Client: An aspartate sits on a loop of my target, a DUF4279 domain-containing protein from Streptomyces, and a nanobody is modelled against it.

The target is: MSLVVKGHDLDPDTVTSKLDLQPTGTRSPGHSRWGSPADINGEWRLRCDERSTRRFSEQLETILTAVEPHSKDLIELLANDISVTLTIRGYVDNDSQIILTPEEIRRVARLGIPVVFAPSTSER

The starting nanobody is: EVQLVESGGGLVQPGGSLRLSCAASGFTISDNFMHWVRQAPGKGLEWIGRINPSGSIRYAPSLKSLVTISRDNSKNTLYLQMNSLRAEDTATYYCVRIYIDSSGILHSHWGQGTTVTVSS

Here is the predicted structure of the unmutated complex.
Amino acid sequence: MSLVVKGHDLDPDTVTSKLDLQPTGTRSPGHSRWGSPADINGEWRLRCDERSTRRFSEQLETILTAVEPHSKDLIELLANDISVTLTIRGYVDNDSQIILTPEEIRRVARLGIPVVFAPSTSER
Amino acid sequence: EVQLVESGGGLVQPGGSLRLSCAASGFTISDNFMHWVRQAPGKGLEWIGRINPSGSIRYAPSLKSLVTISRDNSKNTLYLQMNSLRAEDTATYYCVRIYIDSSGILHSHWGQGTTVTVSS
């Protein structure tokens, strides 16, 4: 499970400063050597482990605790055409269920950002 | 071995004040993102506030005027001061460490919690 902030010209250090929060990973924006900007978005990520030793609810709790302090800043980023998503990756081939309690749904909704479900590549 | 031990909970009158403590071992509080979170009976978890390694503090907007987070680095202890307590502040209060491990993965460590009861 990850919080992902992306944008064409996004400097990830700007996100770190705005949120006052260290990322687990970043990517600087880039451009083609052919003289026009390539579509390499700048990226800032908080990644929580999706391992079986951590239940989905524990991963959600970890990332919500880390991110809820910053919900206003995340909404401001969205308002400035920066992509902000909570990306949920399930290990779906066994126990193909993600269960959210009503309280968990309310907490996620209060972040004010899109949720993306990105399951593992299907059997291809 | 990481441990977080909350204390200072108990019964308090409406309008009263209470200070909670979180004693940390196995890591340095001032090097970590430290949070206070609470859970009222039958409800979900509610974030209260956070202190960063730099000492920068953020609070939940609804609680900002009622709570104060501090730390004592010499005692490796986090504090939550609560004022003007009301029945809806009855909850179990947790100290939470948020950190990124050497593999670049976000983790949390939780204390056992301390219970505050505000009797009306």
């Amino acid at each position: 499970m990850s919080l992902v902030v992306k944008g064409h010209d996004l400097d990830p250090d700007t996100v770190t400063s705005k949120l006052d929060l260290q990322p687990t990973g970043t990517r600087s924006p880039g451009h083609s050597r052919w003289g026009s900007p390539a579509d390499i978005n700048g990226e800032w990520r908080l990644r929580c482990d999706e391992r079986s030793t951590r239940r989905f609810s524990e991963q959600l709790e970890t990332i919500l605790t880390a991110v809820e302090p910053h919900s206003k800043d995340l909404i401001e980023l969205l308002a400035n055409d920066i992509s902000v998503t909570l990306t949920i990756r399930g290990y779906v081939d066994n126990d193909s269920q993600i269960i959210l309690t009503p309280e968990e749904i309310r907490r996620v909704a209060r972040l004010g950002i899109p949720v993306v479900f990105a399951p593992s590549t299907s059997e291809r | 071995e990481v441990q977080l031990v909350e204390s200072g909970g108990g019964l308090v009158q409406p309008g009263g004040s209470l200070r909670l403590s979180c004693a940390a071992s196995g890591f340095t509080i001032s090097d970590n993102f430290m949070h206070w979170v609470r859970q009222a009976p039958g409800k979900g978890l509610e974030w209260i506030g956070r202190i960063n390694p730099s000492g920068s503090i953020r609070y939940a907007p609804s609680l900002k005027s009622l709570v104060t987070i501090s730390r004592d680095n010499s005692k490796n202890t986090l504090y939550l001061q609560m004022n003007s307590l009301r029945a809806e502040d009855t909850a179990t209060y947790y100290c939470v460490r948020i950190y990124i491990d050497s593999s670049g993965i976000l983790h949390s460590h939780w204390g056992q919690g301390t219970t505050v009861t505000v009797s009306s």

Consultant: That aspartate is target D20, which hydrogen-bonds to binder N52, numbering sequentially along each chain. The nanobody's CDR3 lies against the target's L46–R47 strand and the helix carrying T62 and T65. All structures and binding outcomes here are computed, not measured.

Client: How does the first trial, N52G+I105P in the binder's CDR2 and CDR3, fare?

Consultant: It is strongly disfavored by the calculation against the start, our running best. Glycine loses the hydrogen bond to target D20, and proline keeps only D49 of isoleucine's target partners R47, C48 and D49. New contacts from binder F33 and R50 to D20 apparently cannot compensate.

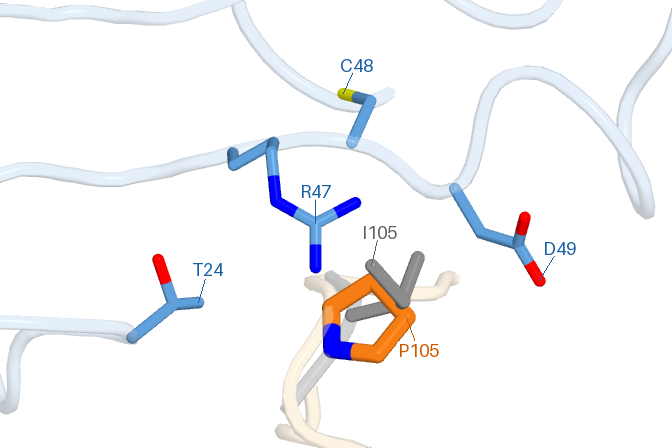
I105P beside target T24, R47, C48 and D49, with the old side chain gray, the new one orange and target residues blue. Each close-up shows one of several predicted models, with close polar atoms joined by dashes; the text follows the consensus of the predictions, so the two can differ.

Client: What about I98N+L106M, both in CDR3?

Consultant: The calculation heavily disfavors it. Binder I98 ordinarily rests on target T65, and binder L106 nestles among target L46, T62 and I63. The variant has no reliable placement, so disrupted hydrophobic packing is only an inference.

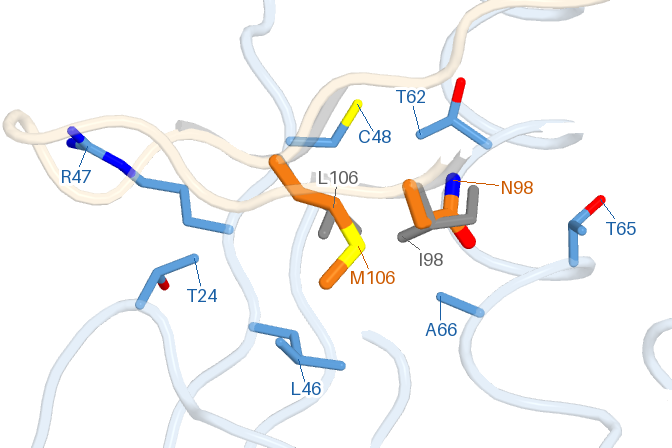
I98N+L106M overlaid on the earlier pose, near target L46, T62 and T65.

Client: And N52D+S54Y+G104R?

Consultant: Strongly disfavored, with no dependable pose. Aspartate would bring a like charge to target D20, while tyrosine and arginine add bulk where small residues graze target D20 and T24. Any of these could be responsible.

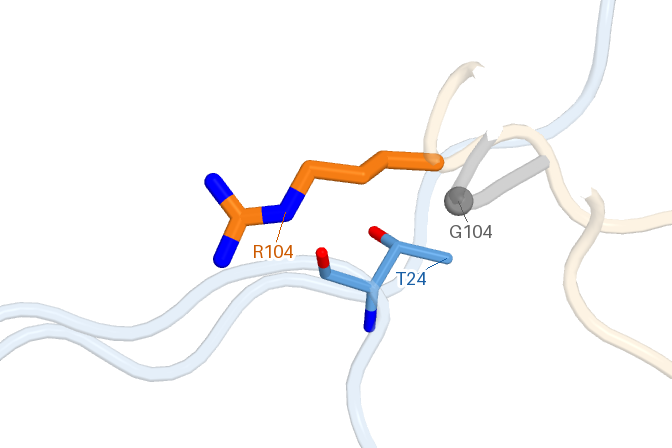
G104R beside target T24.

Client: How does S54M+S108H compare?

Consultant: It is disfavored by a wide margin, and its placement is uncertain. Binder S108 hydrogen-bonds to target T62; histidine may be too large there, though methionine near target D20 could also contribute.

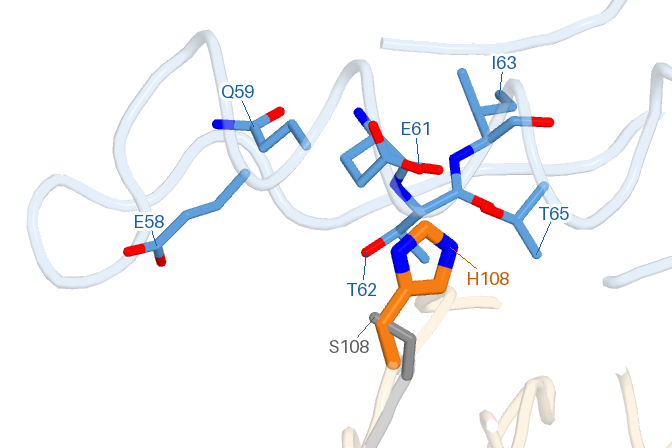
S108H overlaid on the earlier pose, near target E61, T62 and T65.

Client: What happens with N52Y+S108L?

Consultant: The calculation strongly disfavors this too, and settles on no clear complex. Two small hydrogen-bonding partners of target D20 and T62 become larger, plausibly crowding both spots.

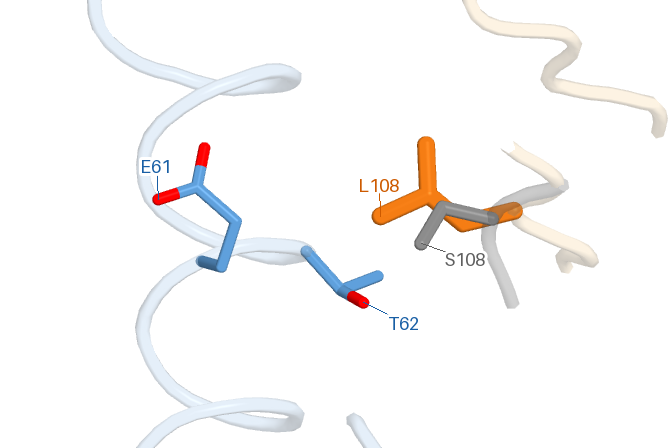
S108L overlaid on the earlier pose, near target E61 and T62.

Client: And F33D+R58L, in CDR1 and CDR2?

Consultant: Heavily disfavored, without a trustworthy pose. Binder F33 covers target L21, a poor neighbor for aspartate. Binder R58 hydrogen-bonds to target H70 and the P69 backbone and forms a salt bridge with D73, none of which leucine's side chain can do.

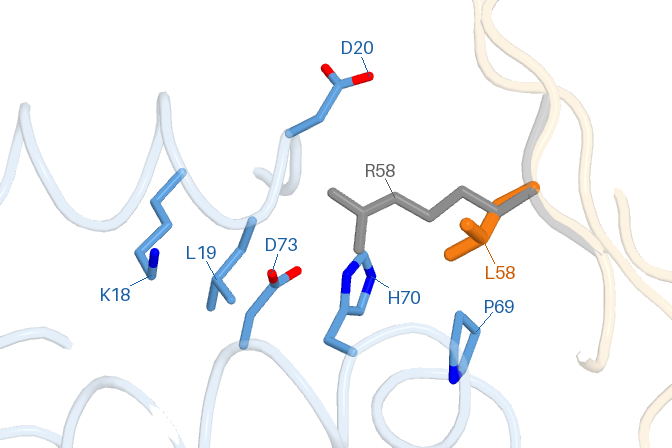
R58L overlaid on the earlier pose, near target P69, H70 and D73.

Client: What does F33Y+I105Y+S108A do?

Consultant: It is disfavored by the calculation. Both tyrosines keep the old packing and add hydrogen bonds, Y33 to the target's Q22 backbone and Y105 to target R51. Alanine still touches target T62 but cannot hydrogen-bond to it, a loss that may outweigh those gains.

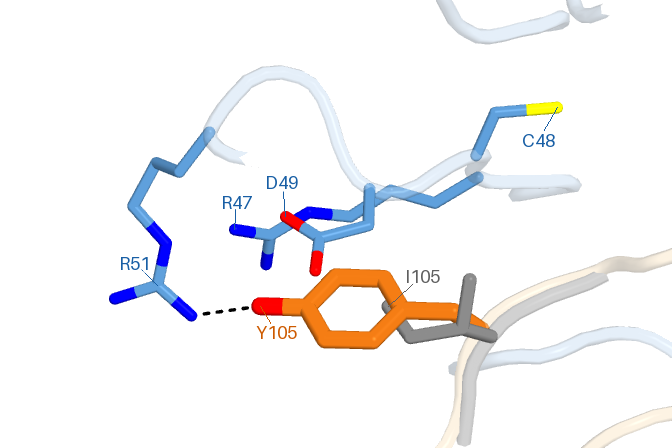
I105Y beside target R47, C48, D49 and R51.

Client: How about S56K+V96Y+I105V?

Consultant: The calculation disfavors it sharply. Larger side chains replace two that only brush target D20 and T65, and valine shortens the one lying along target R47 to D49. With no reliable pose, the cause stays open.

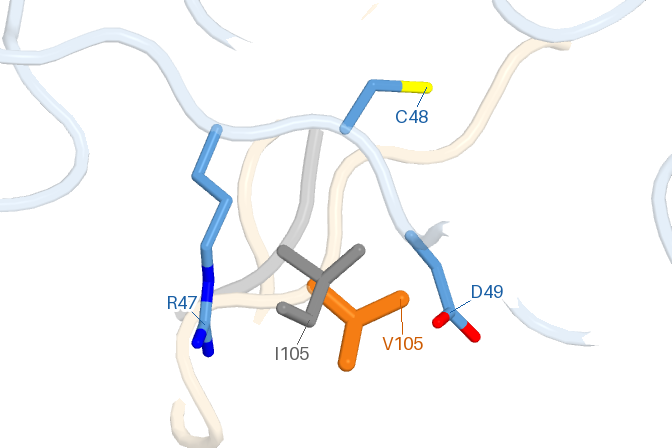
I105V overlaid on the earlier pose, near target R47, C48 and D49.

Client: And H107T+S108A in CDR3?

Consultant: That pair is disfavored. Binder position 107 skims target R54 and T62 either way, while alanine again drops the T62 hydrogen bond. Binder F33 gains contact with target D20, but both alanine trials suggest that the serine hydroxyl matters.

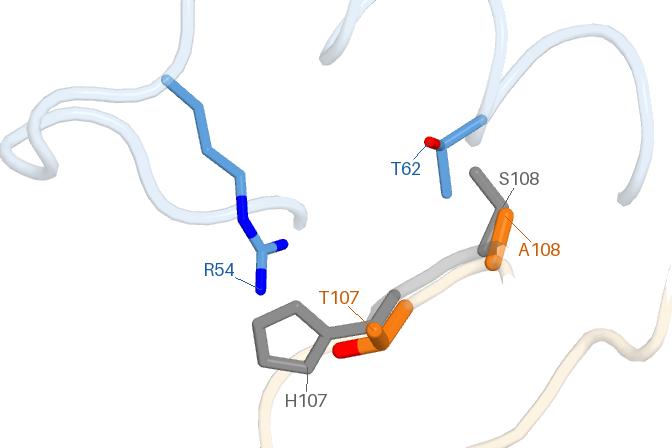
H107T+S108A beside target R54 and T62.

Client: Where does R58N+I105E land?

Consultant: It is strongly disfavored, and the complex is poorly defined. Asparagine lacks the charge for arginine's salt bridge with target D73, and glutamate would put an acid where isoleucine touches target D49. Either could hurt.

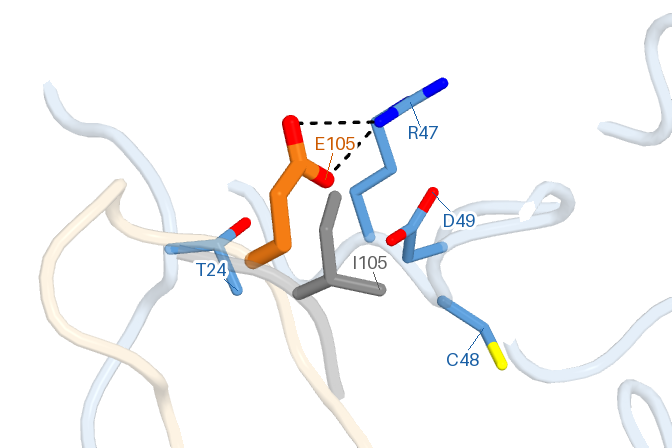
I105E beside target T24, R47, C48 and D49.

Client: What about D31S+F33Y in CDR1?

Consultant: It is favored by the calculation and becomes the running best. Tyrosine keeps the ring against target L21 and adds a hydrogen bond to the Q22 backbone, while binder S54 gains one to target D20. Position 31 makes no lasting contact, but removing its charge could also help, so neither change gets sole credit.

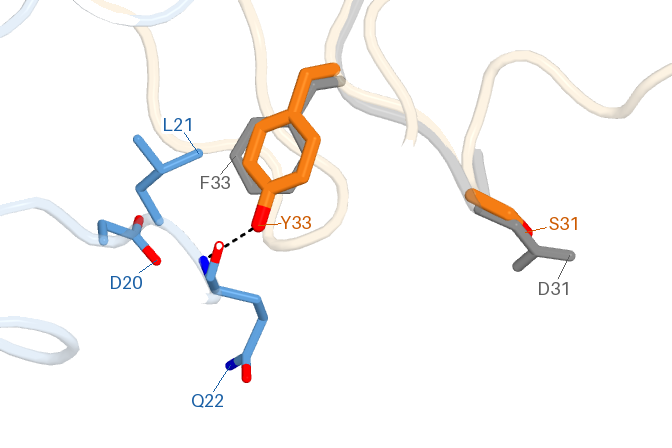
D31S+F33Y with target D20, L21 and Q22.

Client: Building on that, what does N52G+S54G do?

Consultant: The calculation heavily disfavors it. Both CDR2 side chains hydrogen-bond to target D20, and the glycines lose that hold, perhaps also loosening the loop. Binder R50 picks up bonds to D20, and binder R58 one to the target's L19 backbone, but these seem poor substitutes.

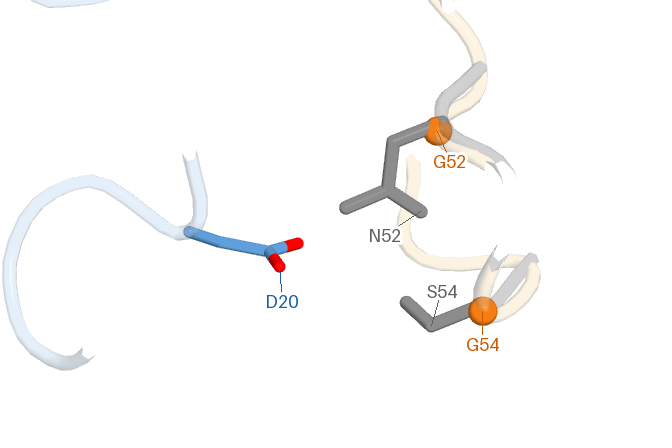
N52G+S54G beside target D20.

Client: And N52S+I105Y+H107G?

Consultant: This trial is favored, and all three changes join the running best. Serine preserves the hydrogen bond to target D20. Tyrosine spans target R47, C48 and D49, where isoleucine in the preceding design reaches only R47 and D49. Glycine gives up histidine's hydrogen bond to target R54, while binder R50 gains one to the D20 backbone and binder I98 reaches target A66. Broader packing may explain the gain, but no change is isolated.

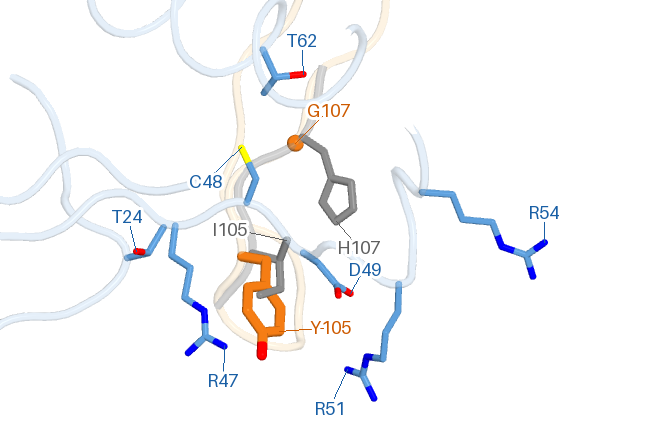
I105Y+H107G near target R47, C48, D49, R54 and T62.

Client: How does Y33F+Y105G+L106Y compare with that?

Consultant: It is disfavored by a wide margin. Phenylalanine drops the bond to the target's Q22 backbone, and glycine surrenders most of the packing along target R47 to D49. Binder Y106 finds new contacts, including target Q22, T24 and A66, but leaves T62 and I63, suggesting that the ring cannot fit where leucine does. Binder R50 and S54 also lose their bonds to target D20.

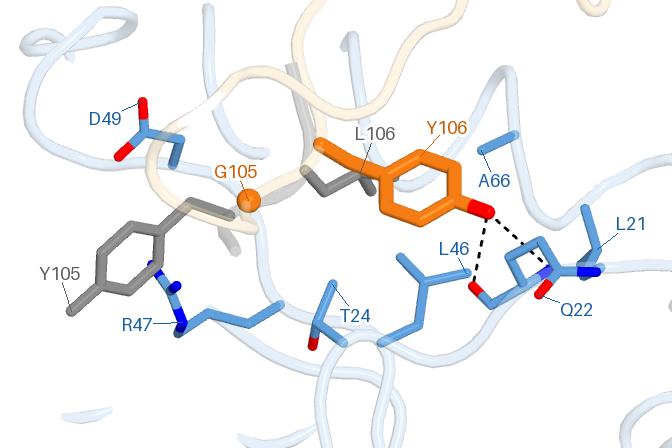
Y105G+L106Y near target Q22, T24, L46, R47, D49 and A66.

Client: What about I98L+G107T+S108G?

Consultant: Strongly disfavored by the calculation. Leucine retains the contacts with target T65 and A66, and position 107 stays marginal. Glycine loses serine's hydrogen bond and packing at target T62, echoing the alanine trials, and framework W110 comes off target E61. Those losses are the likeliest explanation.

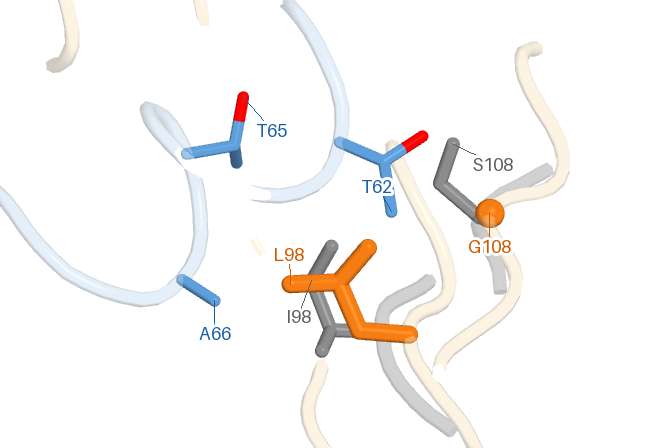
I98L+S108G beside target T62, T65 and A66.

Client: And I100Q+Y105E+G107Q?

Consultant: The calculation sharply disfavors it. Binder Q100 bonds to the target's Q22 backbone, binder E105 forms a salt bridge with target R47, and binder Q107 bonds to target R54. However, positions 100 and 105 stop touching target T24 and C48, and binder Y33, R50 and S54 each lose a hydrogen bond. Polar groups must shed water to pair up, so the new bonds may not repay what is lost.

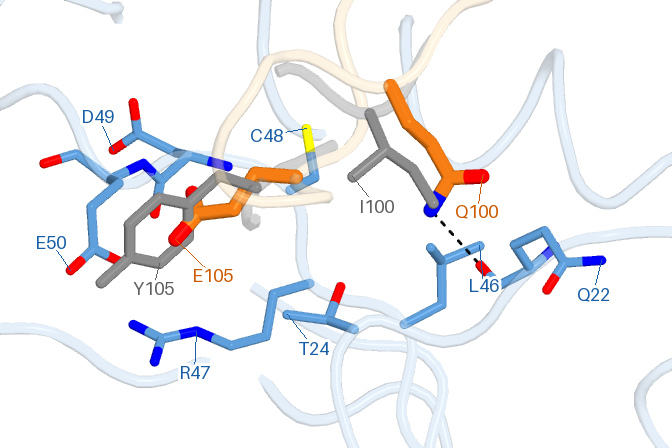
I100Q+Y105E near target Q22, T24, R47, C48 and D49.

Client: What happens with Y33L+Y105K+L106E?

Consultant: It is heavily disfavored, with no clear placement. The rings against target L21 and R47 to D49 disappear, and glutamate would bring a charge into leucine's nonpolar niche by target L46 and I63. Each is a plausible cause.

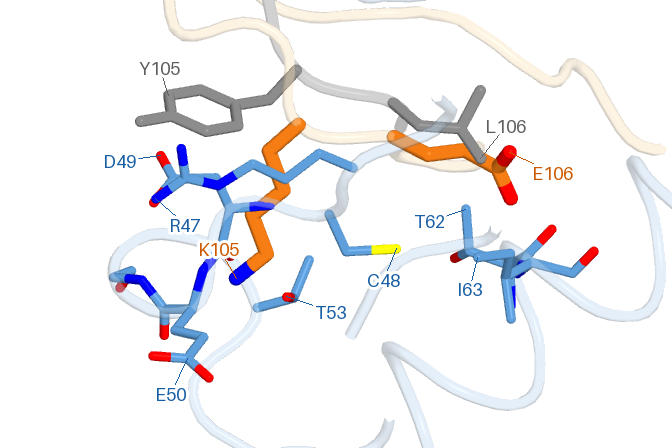
Y105K+L106E overlaid on the earlier pose, near target R47, C48, D49, T62 and I63.

Client: Which design is best overall?

Consultant: The one carrying D31S+F33Y+N52S+I105Y+H107G. The calculation strongly favors it over the start, and its interface is predicted with confidence.

Its sequence is: EVQLVESGGGLVQPGGSLRLSCAASGFTISSNYMHWVRQAPGKGLEWIGRISPSGSIRYAPSLKSLVTISRDNSKNTLYLQMNSLRAEDTATYYCVRIYIDSSGYLGSHWGQGTTVTVSS

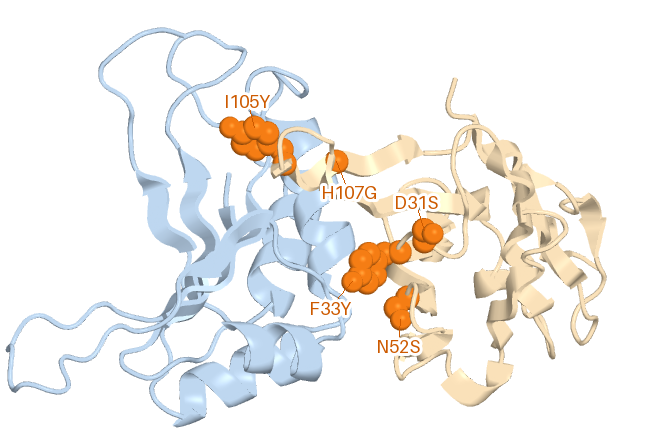
The whole final complex, with the target pale blue, the binder pale orange and side chains that differ from the start as orange spheres.

Client: So what does this target want from a binder?

Consultant: The predictions favor a hydrophobic CDR3 center: leucine at 106 among target L46, C48, T62 and I63, its backbone paired with R47, flanked by isoleucines at 98 and 100. In the best design, tyrosine at 105 covers target R47 to D49, and tyrosine at 33 lies on target L21 while bonding to the Q22 backbone. Framework L45, W47 and W110 add packing against target E61 and P69.

Around these, they favor small hydrogen-bonding side chains at 52 and 54 for target D20, serine at 108 for target T62, and arginine at 58 for target H70 and D73. They disfavor variants that strip or enlarge those small side chains, replace that arginine, or put charges at the packing positions. Because every trial combines changes, each preference for a single position remains an inference.